The target is a protein containing DUF3658, a domain of unknown function. The site that concerns us is a mostly helical surface bordered by loops, and our binder is a nanobody. Every structure here is computed, and every effect on binding is a model's presumably reasonable guess rather than a measurement.

Here is the target: MTGTGPSDVELSAIDAFITAAVDTQWQKVALLIARALTDEQLNLADVQDATDHIAQRIACLVRSGRLEAAGDVSDWRHSEVRLAAHSPHAR

And here is the starting nanobody: DVQLVESGGGLVQAGGSLRLSCAASGFVSEDLGMYWGRQAPGKGREWVSDIFYSGEDIYYASSVKGRFTISRDNAKNTLYLQMNNLKPEDTALYYCVKVFLDSSGIMRVVWGQGTQVTVSS

This is the structural model for those sequences.
């Protein structure tokens, strides 16, 4: 099965889901991915390699400073994230 | 292989309480955590609360925070959801979800059939 990657709209929806799902408490990246994969509004069932795409969006949000990571976020099986202490809304 | 069986649902008046249980069985290579979700009639699935295997990192949806308490008993391999001050909008099929790595290191997400909670006014 050769699907296409997620659209810009789908990537934006994943980012919004992640941002809404986290707070200042540490959250396992694996659980966050599982919640995204099962979210009906995101509707990722037809997206090839959705797990990897969601993990990539989490990593992007960490690189941009929106999220803080514990452990190596590229190893989503063993890492955690939380809302960064200085969120965009708390500047 | 991994099986989840929810119980404890029922009909309750608004303001009442229920305690849900989710008995887990089956082998996992690495437990990554568990959560409760719910699906109200005619609506999409909603995440309610999650807890990691160690019992750390407990989270709640804003709609249930302060009223619901998640916990787990690792000796019994059972996840719980204590629901207090129930409201009609809490009416839903409640299901538990287990996230784990299988023996090949692949993430698996498994959920049960759910237990119905109906809150009457």
């Amino acid at each position: 099965m050769t699907g296409t990657g997620p659209s810009d709209v789908e990537l934006s929806a994943i980012d919004a889901f992640i941002t809404a799902a986290v707070d200042t408490q540490w959250q396992k990246v694996a659980l966050l991915i599982a919640r995204a994969l099962t979210d009906e509004q995101l509707n990722l069932a037809d997206v090839q390699d959705a797990t990897d795409h969601i993990a990539q969006r989490i990593a992007c949000l960490v690189r941009s400073g929106r999220l803080e990571a514990a452990g190596d976020v590229s190893d989503w099986r063993h890492s955690e994230v939380r809302l960064a202490a200085h969120s965009p809304h708390a500047r | 292989d991994v099986q989840l069986v929810e119980s404890g649902g029922g009909l309750v008046q608004a303001g009442g309480s229920l305690r849900l249980s989710c008995a887990a069985s089956g082998f996992v290579s690495e437990d990554l955590g568990m959560y409760w979700g719910r699906q109200a009639p005619g609506k999409g699935r909603e995440w309610v609360s999650d807890i990691f295997y160690s019992g750390e990192d407990i989270y709640y949806a804003s709609s249930v925070k302060g009223r619901f308490t998640i916990s787990r008993d690792n000796a019994k391999n059972t996840l719980y959801l204590q629901m207090n001050n129930l409201k009609p909008e809490d009416t839903a099929l409640y299901y538990c979800v287990k996230v784990f790595l299988d023996s090949s290191g692949i993430m698996r997400v498994v959920w049960g059939q759910g237990t119905q909670v109906t809150v009457s006014s």

We number residues sequentially along each chain, without an antibody scheme. At the start, the binder's CDR3 loop lays V99, M107 and V109 against a hydrophobic patch around the target's A34. From CDR1, Y35 hydrogen-bonds to the target's T38, while CDR2 lies by the target's Q27, K28 and E80. The framework joins in, meeting the target's R35, T38 and E40.

We begin with two substitutions in the binder, F to L at position 52 and V to A at position 99. Against the starting design, the pair is predicted to leave binding about unchanged. In CDR2, F52 rests on the target's K28 and L31, whereas leucine keeps only K28. In CDR3, alanine hardly reaches the target's L31 and A34, where valine fits. The binder's V109 gains contact with the target's T38, which may compensate.

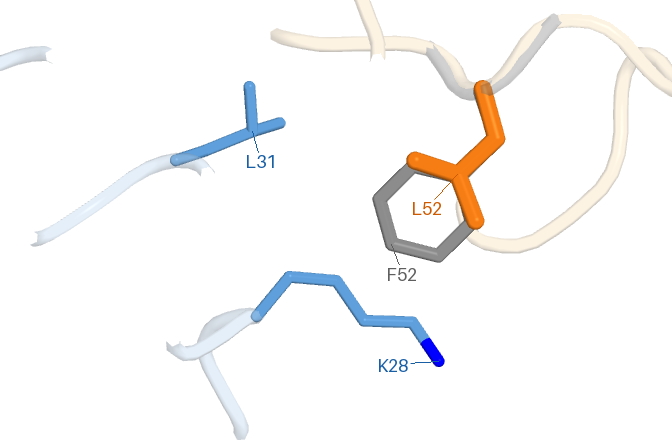
F to L at position 52, with the old binder laid onto the new pose, the old side chain gray, the new one orange and the target's K28 and L31 blue. The close-ups each come from a single predicted structure, whose polar contacts are dashed; the description keeps to bonds found in a majority of the models.

Back on the starting design, we try D to Y at position 50, in CDR2. For binding, this is modelled as inconsequential. Aspartate only grazes the target's R35, while tyrosine leans on its L31, and the binder's Y53 picks up a hydrogen bond to the target's R77. Extra contacts need not mean a better design.

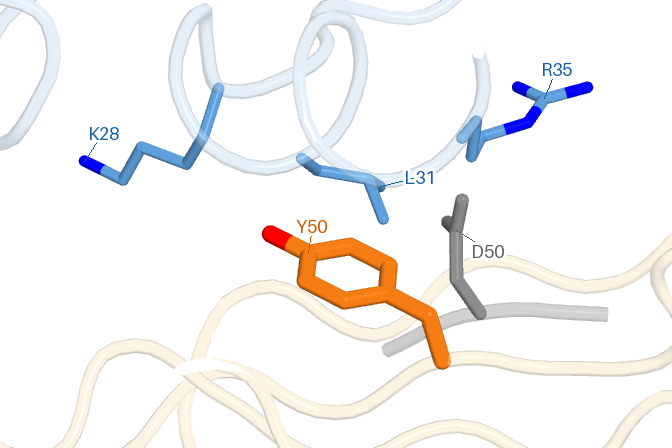
D to Y at position 50, beside the target's K28, L31 and R35.

Next come G to R at position 33 and Y to R at position 59. Under these substitutions, predicted affinity moves sharply downward. Beforehand, G33 in CDR1 lies just within reach of the target's L31, and Y59 in CDR2 rests on its Q27. Afterwards, the nanobody cannot be placed reliably at all. Crowding or added positive charge could be responsible, but we cannot separate the two arginines.

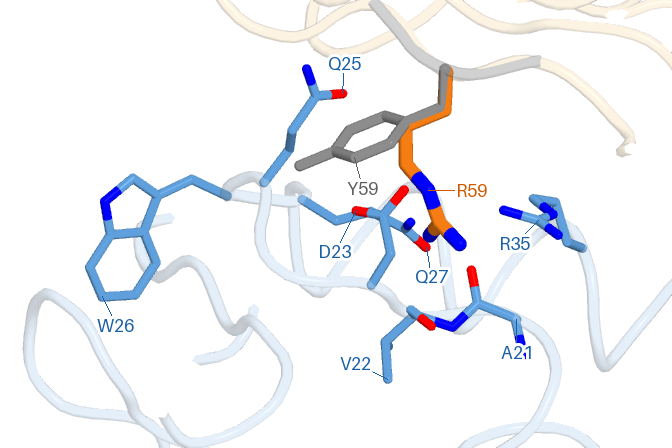
Y to R at position 59, laid onto the earlier design's pose, near the target's D23, Q25 and Q27.

With L to N at position 101, the binder is expected to bind about as tightly as the starting design. This CDR3 leucine has no consistent partner, whereas asparagine lies against the target's R77 and hydrogen-bonds to it. The backbone of the binder's I58 also bonds to the target's Q25. Such bonds may do little more than replace bonds to water.

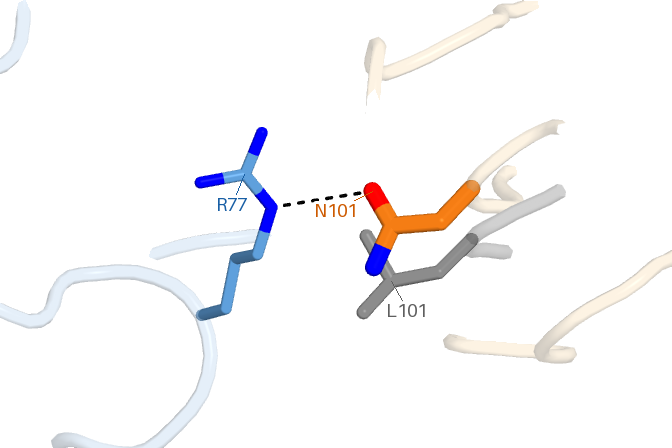
L to N at position 101, with the target's R77.

It seems from the prediction that V to L at position 99 is inconsequential for binding. The longer CDR3 side chain stays on the target's A34 and trades its L31 for A30, plausibly an even exchange of hydrophobic contacts.

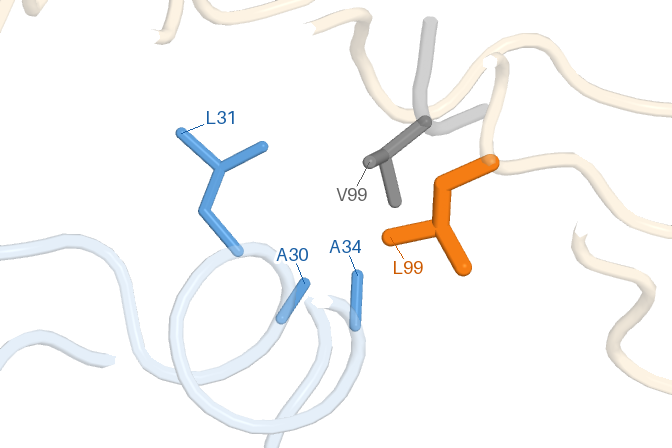
V to L at position 99, facing the target's A30, L31 and A34.

Turning to CDR1, L to Q at position 32 makes for an essentially unchanged binder in the model. Leucine only brushes the target's L31 and R77, and glutamine does likewise, adding a faint touch on its A30. So loose a fit probably accommodates either chemistry.

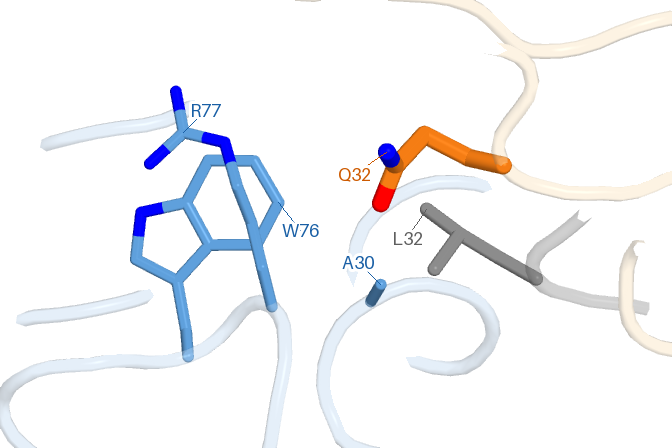
L to Q at position 32, near the target's A30, W76 and R77.

Now take M to A at position 107, in CDR3. Against the best design so far, still the starting one, it is predicted to leave binding much the same. Methionine lies on the target's I33, L37 and W76, while alanine merely skims its T51. The binder's Y59 gains contact with the target's L31, so a small shift in pose may absorb the loss.

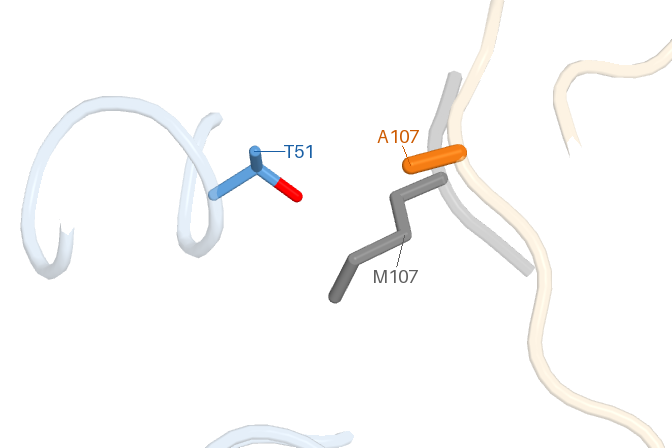
M to A at position 107, with the old binder laid onto the new pose, near the target's T51.

Our next variant combines V to S at position 99 with G to E at position 105, both in CDR3. For binding, the combination is computed to be about neutral. Serine gives up valine's close fit on the target's L31 and A34. Position 105, previously without a stable partner, hydrogen-bonds to the target's R77, although through its backbone rather than its new charge.

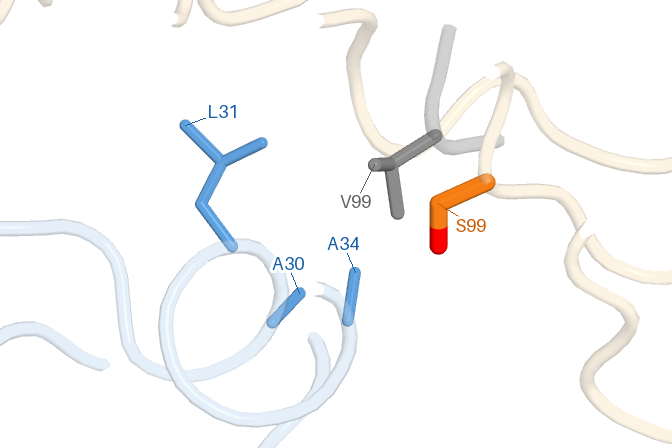
V to S at position 99, facing the target's A30, L31 and A34.

Under D to F at position 57, in CDR2, predicted affinity moves upward. Aspartate puts a negative charge close to the target's E80, itself negative. Phenylalanine removes that charge and settles against the target's W26, K28 and E80. Relief from repulsion and new packing probably both contribute, since even charged side chains have carbon stems for a ring to lie on. This becomes the best design so far.

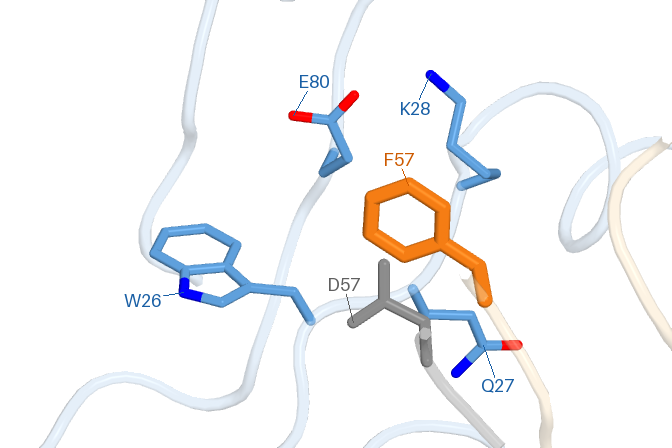
D to F at position 57, among the target's W26, Q27, K28 and E80.

On that design we try E to Y at position 30 and F to D at position 52. With both, the binder is expected to bind more tightly. In CDR1, glutamate grazes the target's H78, and tyrosine finds no lasting contact. At position 52, aspartate leaves the target's L31 but stays against its K28, where a negative charge may suit the lysine. The binder's R45 also gains a salt bridge to the target's E40. We cannot credit either substitution alone, and we carry both forward.

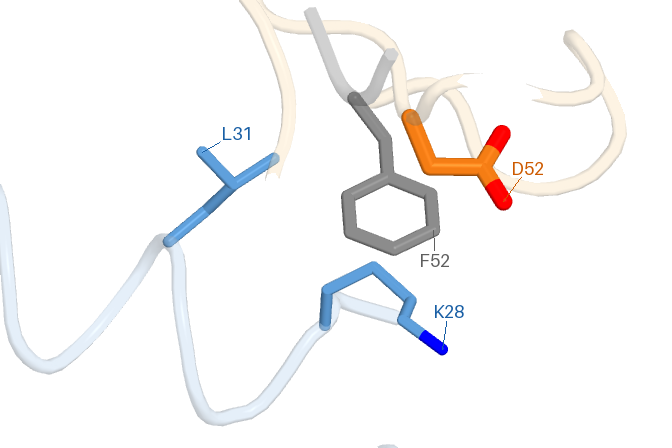
F to D at position 52, beside the target's K28 and L31.

D to P at position 50, placed in the best design so far, seems inconsequential for predicted binding. Aspartate by now sits on the target's L31, and proline contacts both that residue and the target's R35. Meanwhile the binder's Y59 loses a hydrogen bond to the backbone of the target's A21. Gain and loss may cancel, and we keep aspartate.

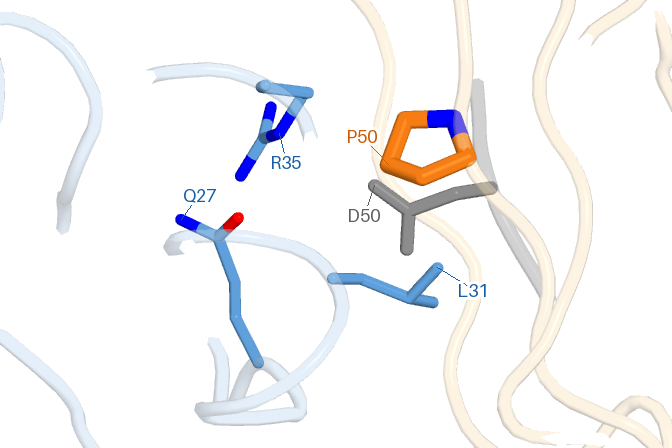
D to P at position 50, near the target's Q27, L31 and R35.

Against the target, I to K at position 58 makes for a better binder in the model. This CDR2 isoleucine scarcely meets the target's Q25 and W26, whereas lysine's backbone hydrogen-bonds to that Q25. Next door, the binder's Y59 gains packing and hydrogen bonds with the target's D23, though V99 of the binder slips off the target's L31. The new charge has no direct partner, so the benefit may come from how the loop sits. We carry K58 forward.

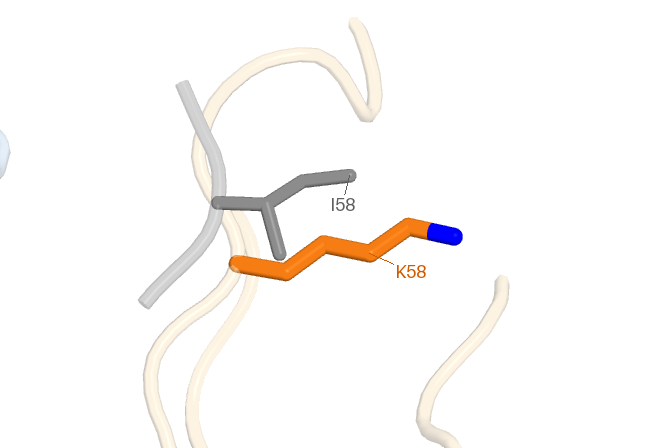
I to K at position 58, with no target residue close enough to be drawn.

Compared with the best design so far, L to Y at position 32 is predicted to leave a far poorer binder. Leucine now rests on the target's A30. Tyrosine keeps that contact, reaches the target's W76 and R77, and hydrogen-bonds to the arginine. But the binder's Y30 and G105 lose their hydrogen bonds to the target's H78 and R77, and the binder's M107 comes off the target's A30. The bulky ring appears to displace its neighbours, so leucine stays.

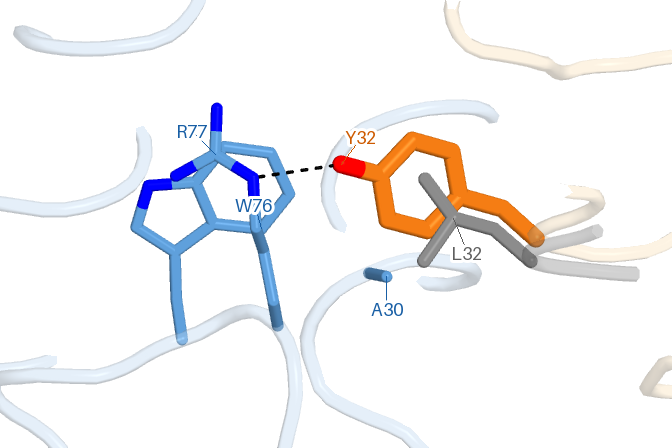
L to Y at position 32, among the target's A30, W76 and R77.

For binding, Y to Q at position 30 is modelled as making little difference. In the current design, tyrosine hydrogen-bonds to the target's H78, which glutamine only brushes. That bond looks dispensable, suggesting that the earlier paired gain does not depend on tyrosine specifically. We retain Y30.

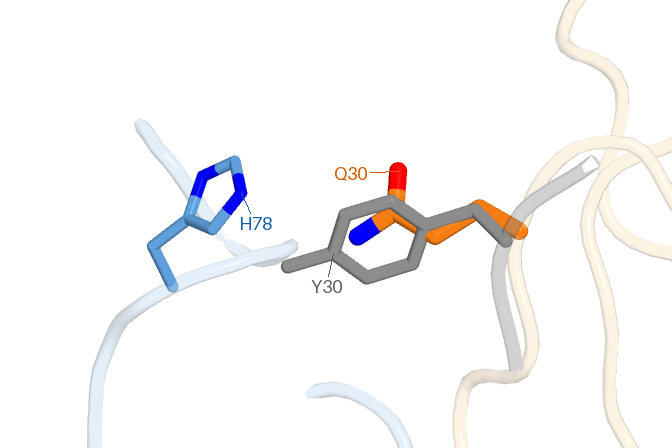
Y to Q at position 30, with the target's H78.

Under Y to K at position 35, in CDR1, computed affinity moves downward. Tyrosine hydrogen-bonds to the target's T38, while lysine makes only glancing contact with its L31, R35 and T38. The binder's R45 and D50 lose contacts too, and its Y59 changes partners. A flexible, positive side chain near the target's R35 is probably a poor replacement for a ring that holds a hydroxyl in place. Tyrosine stays.

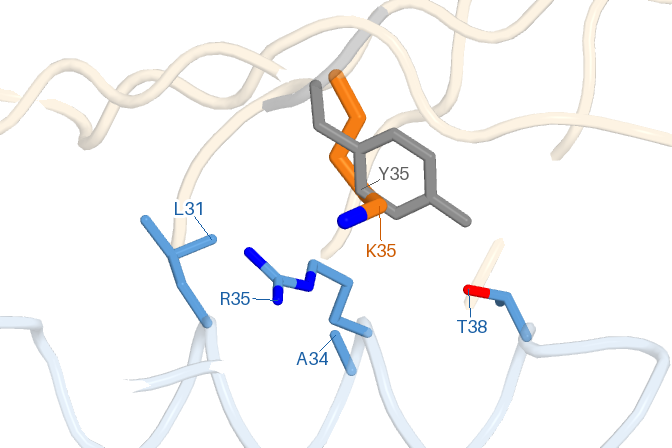
Y to K at position 35, facing the target's L31, A34, R35 and T38.

With D to Y at position 52, the binder is expected to bind much less tightly. Tyrosine keeps contact with the target's K28 and adds its L31, much as the original phenylalanine does, but the binder's K58 loses its backbone bond to the target's Q25. We can infer that a small acid beside the target's lysine is worth more than extra hydrophobic contact, and we keep D52.

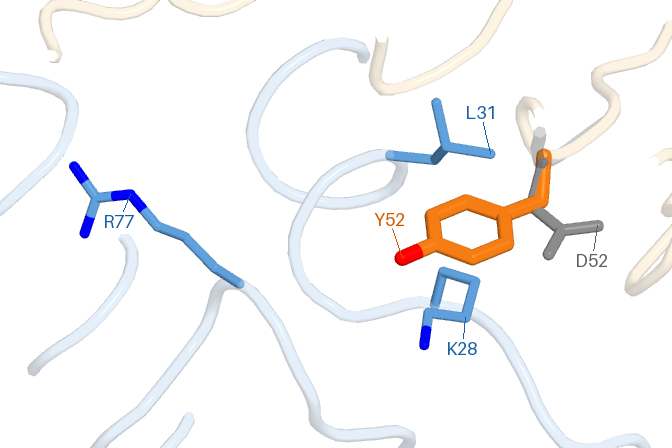
D to Y at position 52, near the target's K28, L31 and R77.

It seems that K to N at position 58 is inconsequential for predicted binding. Asparagine makes the same backbone hydrogen bond to the target's Q25, which suggests that lysine's advantage over isoleucine does not require a charge. Being polar, or unbranched next to the backbone, may be enough. We stay with lysine.

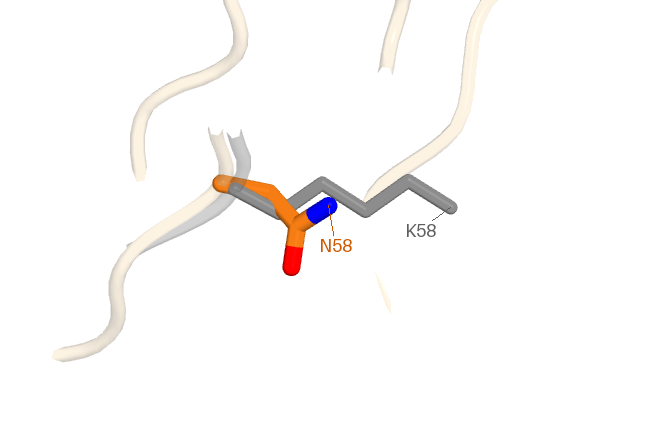
K to N at position 58, with no target residue near enough to show.

Against the target, M to I at position 107 makes for a far worse binder in the model. Methionine now stretches across the target's A30, I33, A34 and W76. Isoleucine keeps only W76 of these and picks up the target's T51. Both side chains are hydrophobic, so shape is the likely difference: a slender, flexible chain can reach where a branched one cannot. Alanine's neutral result comes from the starting design, so either this position matters more now, or a misfit costs more than a gap. We keep methionine.

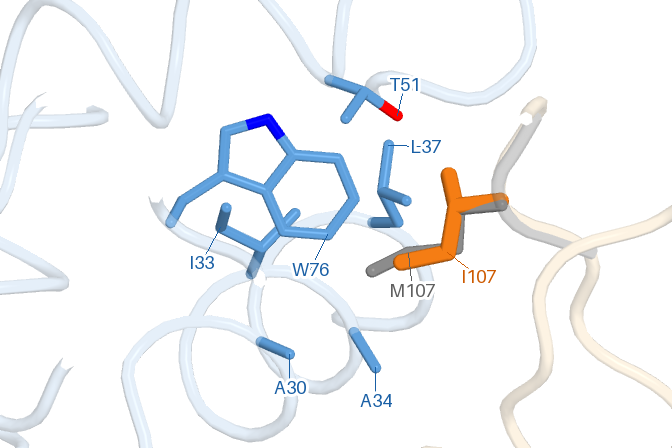
M to I at position 107, among the target's A30, I33, A34, T51 and W76.

Against the best design so far, Y to T at position 59 is predicted to leave a roughly unchanged binder. Tyrosine hydrogen-bonds to the target's A21 and D23 and lies along its D23, Q25 and Q27. Threonine keeps only the Q27 contact, and the bond from the binder's K58 to the target's Q25 goes too. The contacts do not explain this tolerance, which also cautions us against crediting that bond for the gain at position 58. We retain tyrosine.

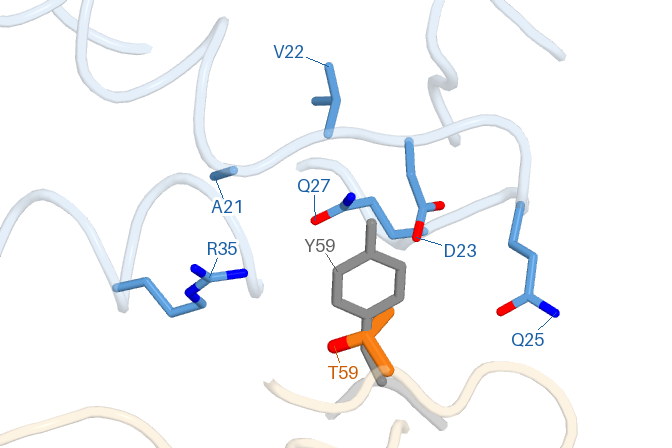
Y to T at position 59, near the target's A21, D23, Q25 and Q27.

The best design overall therefore differs from the start by Y30, D52, F57 and K58. It is predicted to bind far better, and its interface is modelled with confidence.

Here is its sequence: DVQLVESGGGLVQAGGSLRLSCAASGFVSYDLGMYWGRQAPGKGREWVSDIDYSGEFKYYASSVKGRFTISRDNAKNTLYLQMNNLKPEDTALYYCVKVFLDSSGIMRVVWGQGTQVTVSS

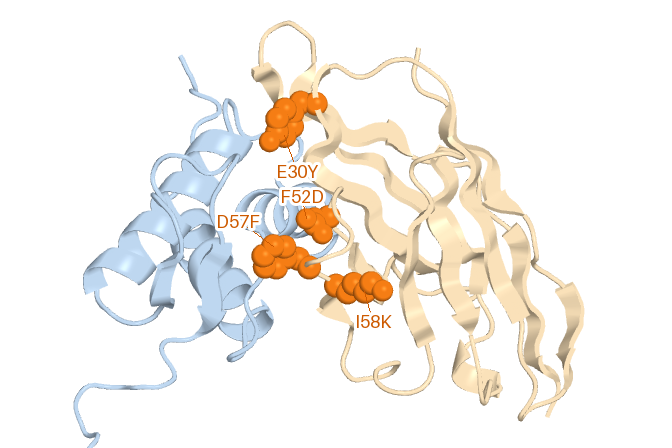
The whole final complex, with the target pale blue, the binder pale orange and the side chains that differ from the start as orange spheres.

So what does this target want from a binder? In CDR2, the predictions favor an aromatic ring at position 57 against the target's W26, K28 and E80, a small acid at 52 beside its K28, and a polar side chain at 58. They favor keeping a flexible methionine at 107 on the hydrophobic patch and a tyrosine at 35 bonded to the target's T38. The binder's framework residues R45, W47 and W111 complete the interface, though no variant tests them, while positions 30, 50, 99 and 101 look forgiving.

The predictions argue against an acid at 57, tyrosine at 32 or 52, lysine at 35, isoleucine at 107, and arginines at 33 and 59 together. On this surface, they favor matching shape and charge over simply adding contacts.